The target is a CheW-like domain-containing protein from Cytophagales.

Target sequence: MRTQMPCLLFSLNKELFGIDVENVLRVINLEKLMKVPKSPDFIAGALSLEGNVIPVVDLGKKIELGATTIDKRTKVIILQVHHEDDSIDVGVLIDEVLDVVTINESKVLPPVLDKMGFNTQTLDGMYKIEEDFYMILNATKVFEKELATLV

Starting minibinder sequence: MLRVRVINIAPVEEDGYTRYYAFAEDEDGDILMFDIYVPDDGSEPKLYLRQPDGDEEVDFDFELEFR

Computed backbone of the complex, before any changes:
Amino acid sequence: MRTQMPCLLFSLNKELFGIDVENVLRVINLEKLMKVPKSPDFIAGALSLEGNVIPVVDLGKKIELGATTIDKRTKVIILQVHHEDDSIDVGVLIDEVLDVVTINESKVLPPVLDKMGFNTQTLDGMYKIEEDFYMILNATKVFEKELATLV
Amino acid sequence: MLRVRVINIAPVEEDGYTRYYAFAEDEDGDILMFDIYVPDDGSEPKLYLRQPDGDEEVDFDFELEFR
């Protein structure tokens, strides 16, 4: 049973989030994205990373928090999301990387309100650091439908 | 030669070693992920850089700048 989780803390649309660092490949600055015709609304585009084409997701749209505000400071977290013996590489837009910390999984609390204005089913829960609460995203739950169609 | 500046590091204690998750900024401003395995018995630590096609073991002679 794992009680420690290394967690990347970030901001998106003025909300605070965390995600398991095991899913993080790297964080890059947003550059011009390639357009992806006829893609779902939450696909912002695609980028090339060392010869591989990676889809880039507007995370705010994907989790129903509202479209990501794109500006010169926008970052892309490159995630590797595992499903069974397979994995997908996907970029997600965020506003700012804040920190990397080790959290105690036993202190993750259930989401307080379903009326947070987005799909809380993508969360593992809430975690308090000092005076702030972070919404801990589960990458597999965020991309559950997409992972189910890979087979 | 890869030059990186460590931004933050998070330890996770494992059975027989401590695994450090290190975020380091490269010269282009991208944040790279390193995994550092430090055995409890004092044997040689190992350092890996995460890459799209698989983790790459790197030498400890890597120049790291903190803060």

Every structure and binding outcome here came from a prediction of the interface, not from measurement.

## Step 1: Position 8

The first mutation was N to G at position 8, in the binder's first strand, where N8 hydrogen-bonded to target D99 and rested against target V100. The variant ranked higher than the start and became the baseline. G8 only grazed target V100, but binder A10 gained contact with target T102, and binder R50 formed a salt bridge with target E22. Removing the side chain may have let the strand settle closer.

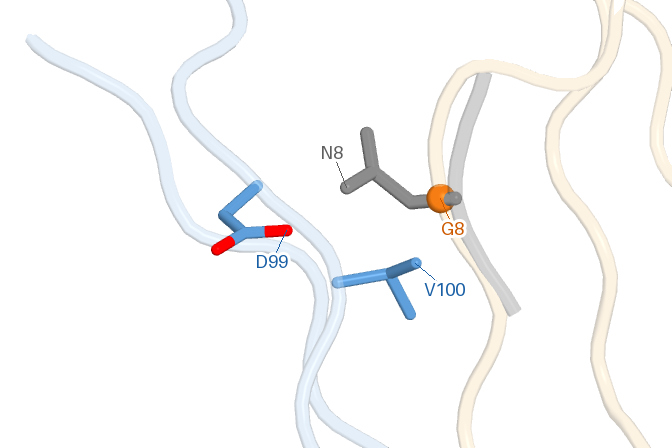
N to G at binder position 8, with the old side chain in gray, the new residue in orange, and target D99 and V100 in blue. These views use one predicted model apiece and draw its polar contacts as dashes; the text goes by what most predictions agree on, which may be fewer bonds.

## Step 2: Positions 28 and 31

D to E at position 28 came with I to M at position 31. Binder D28, in a loop, brushed target N29, while binder I31, in the third strand, paired its backbone with target V27 and packed against target V27 and V97. Predicted binding was about the same, and the baseline stayed. E28 made no lasting contact, whereas M31 kept all of isoleucine's, suggesting that another hydrophobic side chain could serve there.

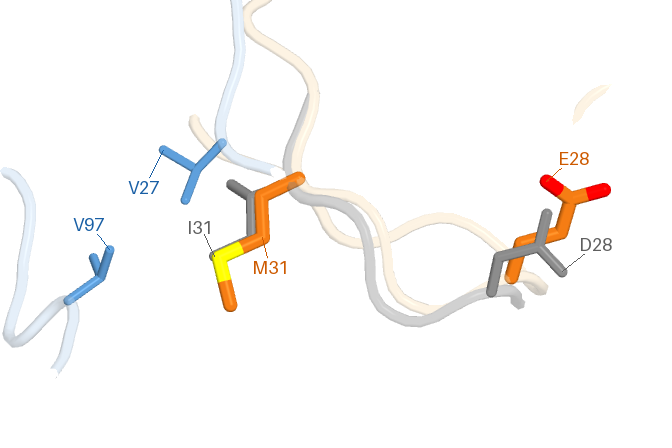
I to M at binder position 31 and D to E at position 28, with target V27 and V97.

## Step 3: Position 32

L to A at position 32 shortened a third-strand side chain that lay against target R26. This was computed to be unfavorable and was dropped. A32 no longer held that contact, and binder P52 lost its contacts with target L25 and Q80. Leucine probably supported this region by covering the nonpolar stem of the arginine.

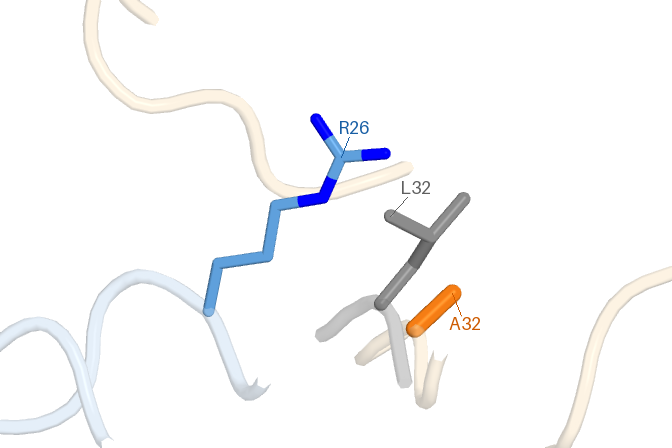
L to A at binder position 32, beside target R26.

## Step 4: Positions 19 and 52

This step combined R to A at position 19 with P to I at position 52. Binder R19, in the second strand, formed a salt bridge with target E22; binder P52, in a loop, touched target L25, L49 and E50 and made a backbone hydrogen bond to target Q80. The pair ranked level with the baseline and was not kept. The salt bridge vanished, and I52 nestled against target L25, L49 and I78. Hydrophobic packing may have offset the lost polar contacts.

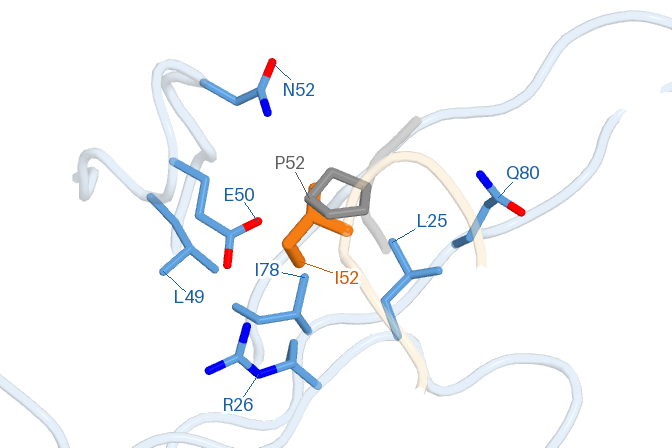
P to I at binder position 52, among target residues including L25, L49, E50 and I78.

## Step 5: Position 13

E to R at position 13 reversed the charge of a first-strand residue that skimmed target Q4. Expected affinity hardly moved, so the baseline stood. R13 hydrogen-bonded to target Q4 through the backbone, an interaction that needs no particular side-chain charge.

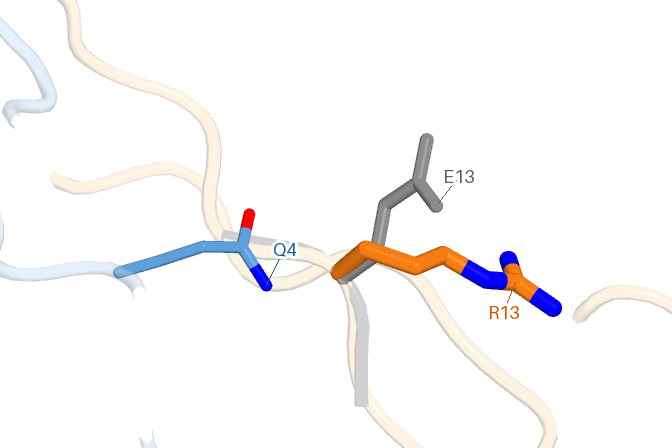
E to R at binder position 13, beside target Q4.

## Step 6: Positions 33 and 52

M to K at position 33 was paired with P to L at position 52. Binder M33, in the third strand, lay against target V21, V24 and L25, and binder P52 still met target L25, L49, E50 and Q80. Together the mutations were predicted to improve binding, and both were carried forward.

K33 hydrogen-bonded to the backbone of target V21 and V24, while binder R50 let go of target V21. L52 leaned on target L49 and E50. Lysine's amino group suits exposed backbone carbonyls, which may explain the gain, but neither mutation was tested alone.

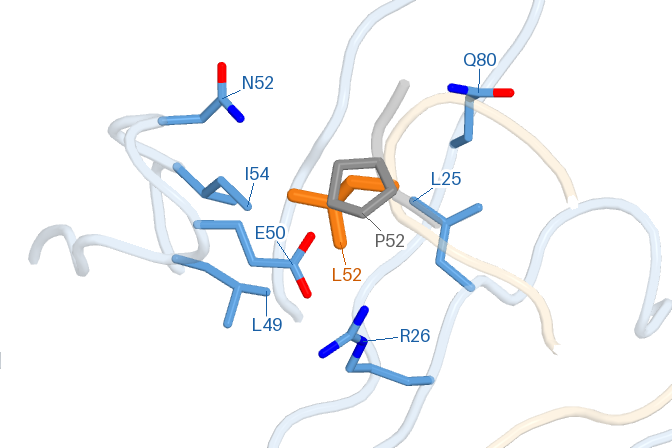
P to L at binder position 52, with nearby target residues including L25, L49, E50 and Q80.

## Step 7: Positions 14 and 51

Next came E to M at position 14 and Q to T at position 51. Binder E14, in the first strand, had no stable target contact, and binder Q51, in the fourth, hydrogen-bonded to target R26. The combination ranked higher and became the baseline. M14 also stayed clear of the target, and T51 only brushed target L25 and R26, so the contacts did not explain the gain.

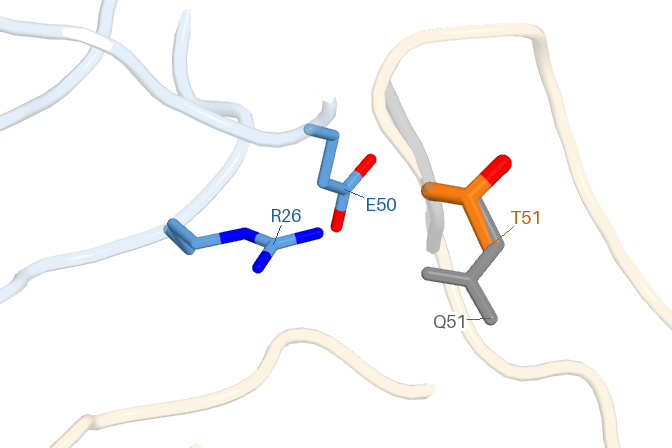
Q to T at binder position 51, with target R26 and E50.

## Step 8: Positions 19 and 28

The mutations were R to H at position 19 and D to N at position 28. Binder R19 held its salt bridge with target E22, and binder D28 by now made a backbone hydrogen bond to target N29. The pair was computed to be roughly neutral and was set aside. N28 kept the backbone bond, while H19 lost the salt bridge, which again appeared dispensable.

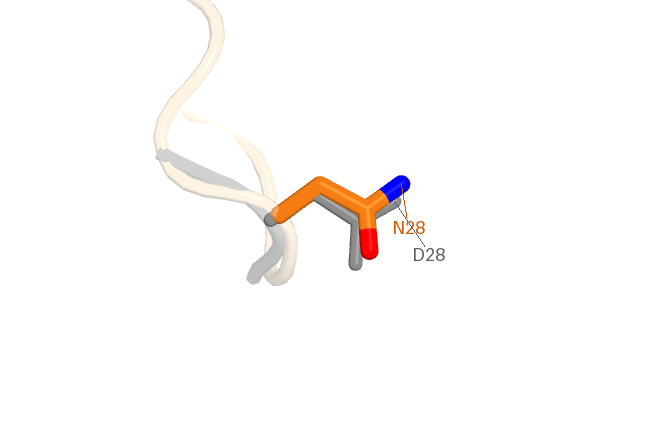
D to N at binder position 28, with no target residue near enough to be drawn.

## Step 9: Position 50

R to Q at position 50 altered a fourth-strand residue that now touched target L25 and hydrogen-bonded to target Q80. The variant ranked about the same, and arginine stayed. Q50 kept only the contact with target L25, so the hydrogen bond probably contributed little.

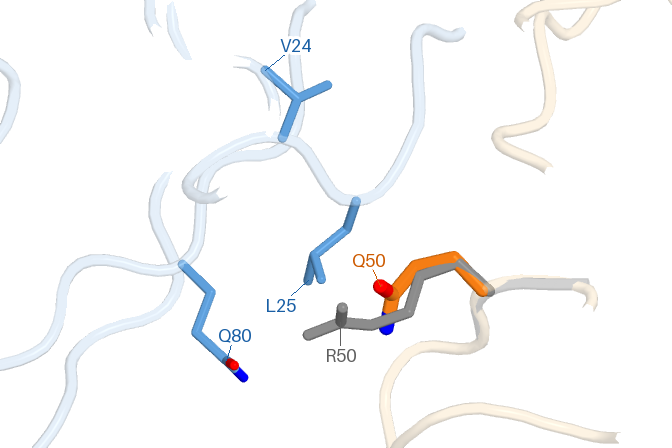
R to Q at binder position 50, with target V24, L25 and Q80.

## Step 10: Positions 19 and 31

R to I at position 19 accompanied I to K at position 31. Binder R19 paired with target E22, and binder I31 covered target V27 and V97 beside its backbone bond to V27. The mutations were expected to reduce affinity greatly and were discarded. No reliable bound arrangement emerged. Because earlier replacements of R19 had been tolerated, the likelier cause was lysine's charge on a hydrophobic patch, though it was not isolated.

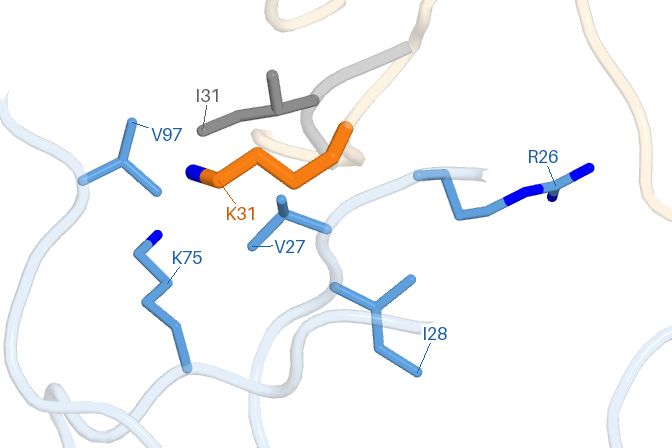
I to K at binder position 31, laid onto the earlier design's pose, near target residues including V27, K75 and V97.

## Step 11: Position 23

F to W at position 23 enlarged a second-strand ring seated against target V21, V24 and V100. This single mutation ranked far lower, and phenylalanine was retained. The binder could no longer be placed with confidence. Tryptophan was probably too bulky for the space among these valines.

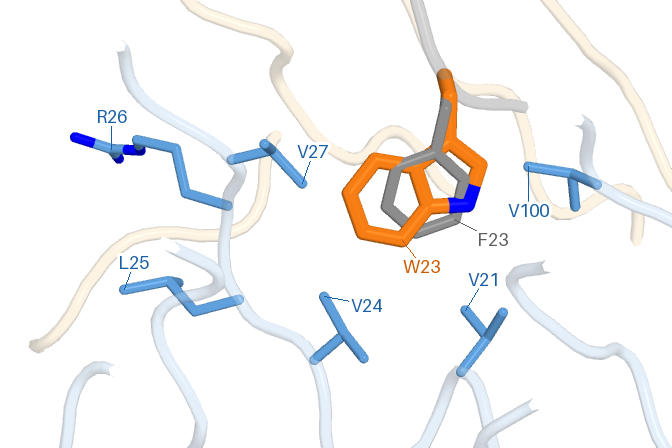
F to W at binder position 23, with target residues including V21, V24 and V100.

## Step 12: Positions 8 and 28

G to R at position 8 was combined with D to E at position 28. Binder G8 lightly touched target D99 and V100, and binder D28 had its backbone bond to target N29. The result was computed to be strongly unfavorable and was not kept.

R8 gained a salt bridge with target D99, but E28 lost the backbone bond, binder A10 parted from target P6 and T102, and binder I31 from target V97. A long side chain at position 8 may have propped the surfaces apart, consistent with step 1, although E28 could have shared the blame.

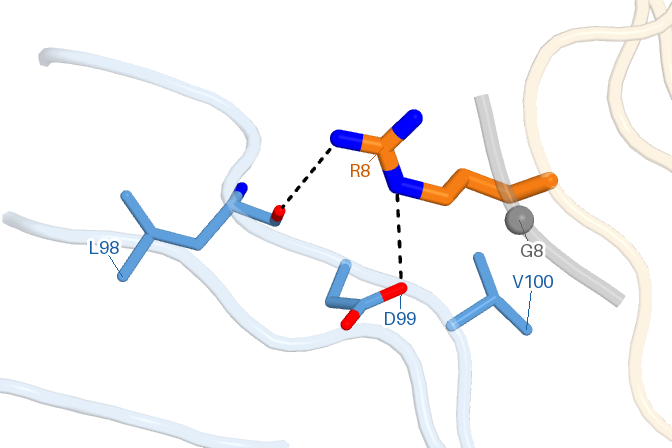
G to R at binder position 8, with target L98, D99 and V100.

## Step 13: Positions 12 and 31

This step made V to W at position 12 and I to D at position 31. Binder V12, in the first strand, sat against target Q4 and P6, and binder I31 against target V27 and V97. The pair was predicted to impair binding severely, leaving the baseline in place. The modelled complex was too uncertain to assign contacts. Crowding by tryptophan, a charge against the valines, or both could have been responsible.

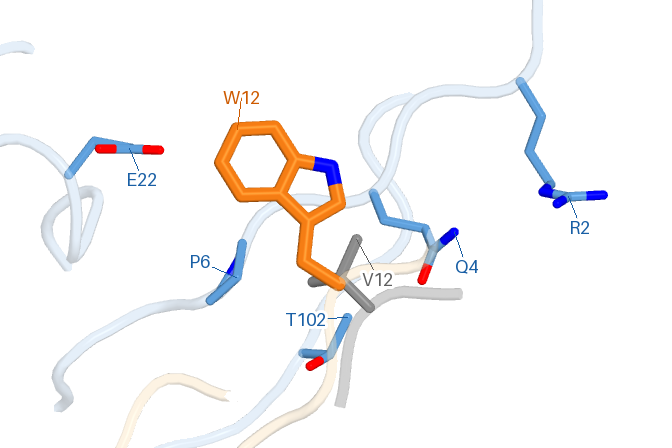
V to W at binder position 12, with target residues including Q4, P6 and T102.

## Step 14: Positions 50 and 57

R to Q at position 50 returned alongside E to Q at position 57. Binder R50 contacted target L25 and Q80, while binder E57, in the fifth strand, had no regular target partner. Expected affinity was essentially unchanged, and neither mutation was adopted. Q50 again kept only target L25, and Q57 remained off the interface, where its charge apparently mattered little.

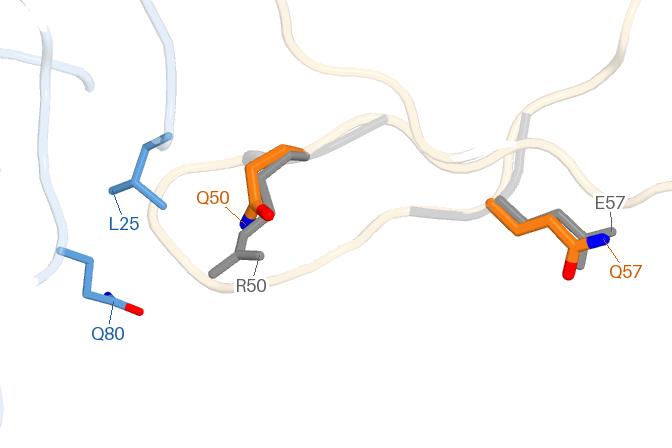
R to Q at binder position 50 and E to Q at position 57, with target L25 and Q80.

## Step 15: Positions 13, 35 and 60

Three mutations came together: E to R at position 13, D to I at position 35, and F to N at position 60. Binder E13 made a backbone hydrogen bond to target Q4; binder D35, in the third strand, and F60, in a loop, had no persistent target contacts. The variant ranked higher, and all three entered the baseline.

R13 kept the backbone bond, and I35 and N60 stayed off the target. Binder F23 gained target L8, while binder R19 lost its salt bridge with target E22. Since R13 alone had been neutral on an earlier baseline, an indirect effect of the other mutations was plausible, but none could be credited individually.

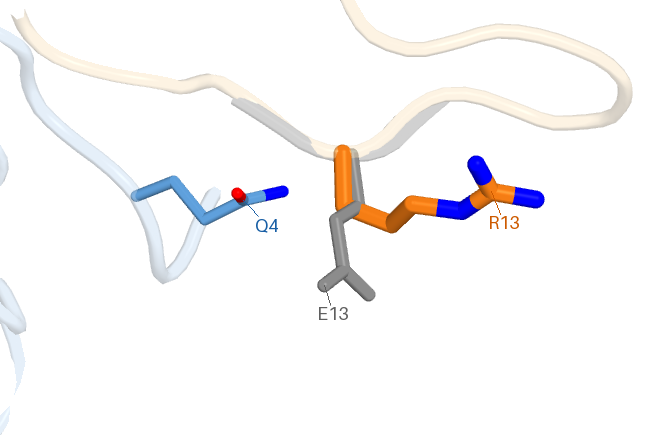
E to R at binder position 13, with target Q4.

## Step 16: Positions 28, 51 and 52

D to H at position 28 joined T to Y at position 51 and L to G at position 52. Binder D28 bonded to target N29, binder T51 grazed target L25 and R26, and binder L52 rested on target L49, E50 and N52. The trio ranked far lower and was dropped. H28 preserved the backbone bond, but Y51 only skimmed target E50, and G52 scarcely reached target L25. Losing leucine's packing and loosening the loop was a likely cause, though tyrosine may have contributed.

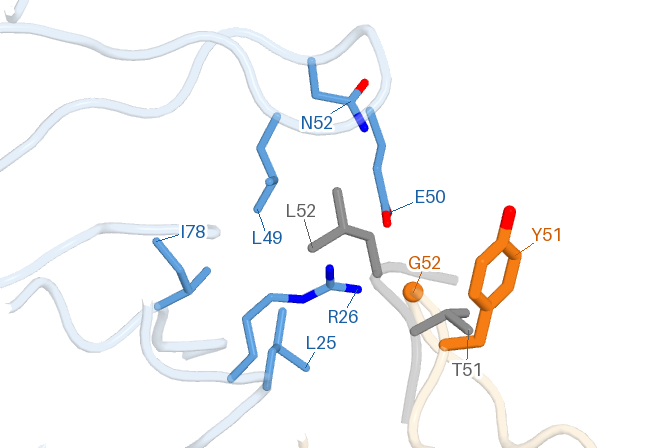
L to G at binder position 52 and T to Y at position 51, with target residues including L25, L49, E50 and N52.

## Step 17: Position 50

R to Q at position 50 was tried alone on the current baseline, where binder R50 still met target L25 and Q80. It was computed to make little difference and was not carried forward. Q50 held on to target L25 alone, again suggesting that the bond to target Q80 was optional.

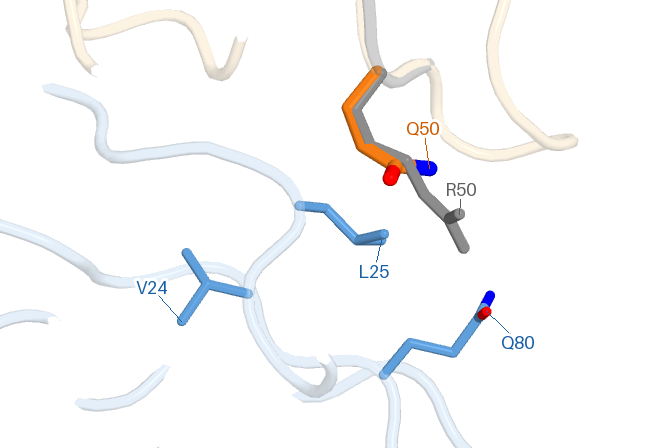
R to Q at binder position 50, near target V24, L25 and Q80.

## Step 18: Positions 9, 38 and 50

I to V at position 9 and V to A at position 38 were made with R to Q at position 50. Binder I9, in the first strand, brushed target V100; binder V38, in the third, lay off the interface; and binder R50 touched target L25 and Q80. The variant ranked alongside the baseline, which was retained. V9 grazed target V100 and V101, A38 made no stable contact, and Q50 kept target L25. These trims seemed to spare the main packing.

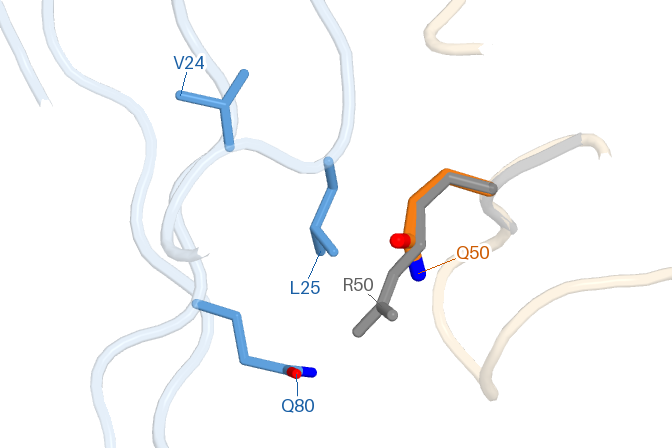
R to Q at binder position 50, beside target V24, L25 and Q80.

## The final design and what the target favors

The best design was the baseline from step 15, which ranked far higher than the start and had a confidently predicted interface. Its new residues were G8, R13, M14, K33, I35, T51, L52 and N60.

Final sequence: MLRVRVIGIAPVRMDGYTRYYAFAEDEDGDILKFIIYVPDDGSEPKLYLRTLDGDEEVDNDFELEFR

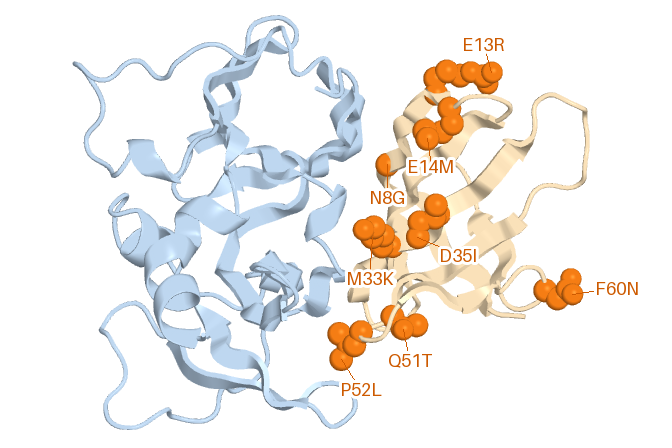
The whole final complex, with the target in pale blue, the binder in pale orange, and side chains that differ from the start as orange spheres.

The predictions favored hydrophobic side chains of fitting size at the center of the interface. Binder F23 covered target L8, V21, V24 and V100, and binder I31, for which methionine also appeared to serve, covered target V27 and V97. Along the first strand, they favored compact residues: glycine at binder position 8, A10 against target V100 to T102, and V12 against target Q4 and P6. Binder Y21 added a ring against target P6 and V21. At binder position 52, a nonpolar side chain such as leucine suited the surface around target L49.

Much of the polar recognition involved backbone atoms: binder P11, R13, D28 and I31 bonded to target T102, Q4, N29 and V27, respectively, and binder K33 supplied a donor for the backbone of target V21 and V24. By contrast, the salt bridge from binder R19 and the hydrogen bond from binder R50 appeared expendable.

The predictions argued most directly against tryptophan at binder position 23 and, on an early baseline, alanine at position 32. With less certainty, because these mutations came in combinations, they also disfavored charge at position 31, bulk at positions 8 and 12, and glycine at position 52. Overall, they favored preserving close hydrophobic packing and backbone hydrogen bonds over adding salt bridges.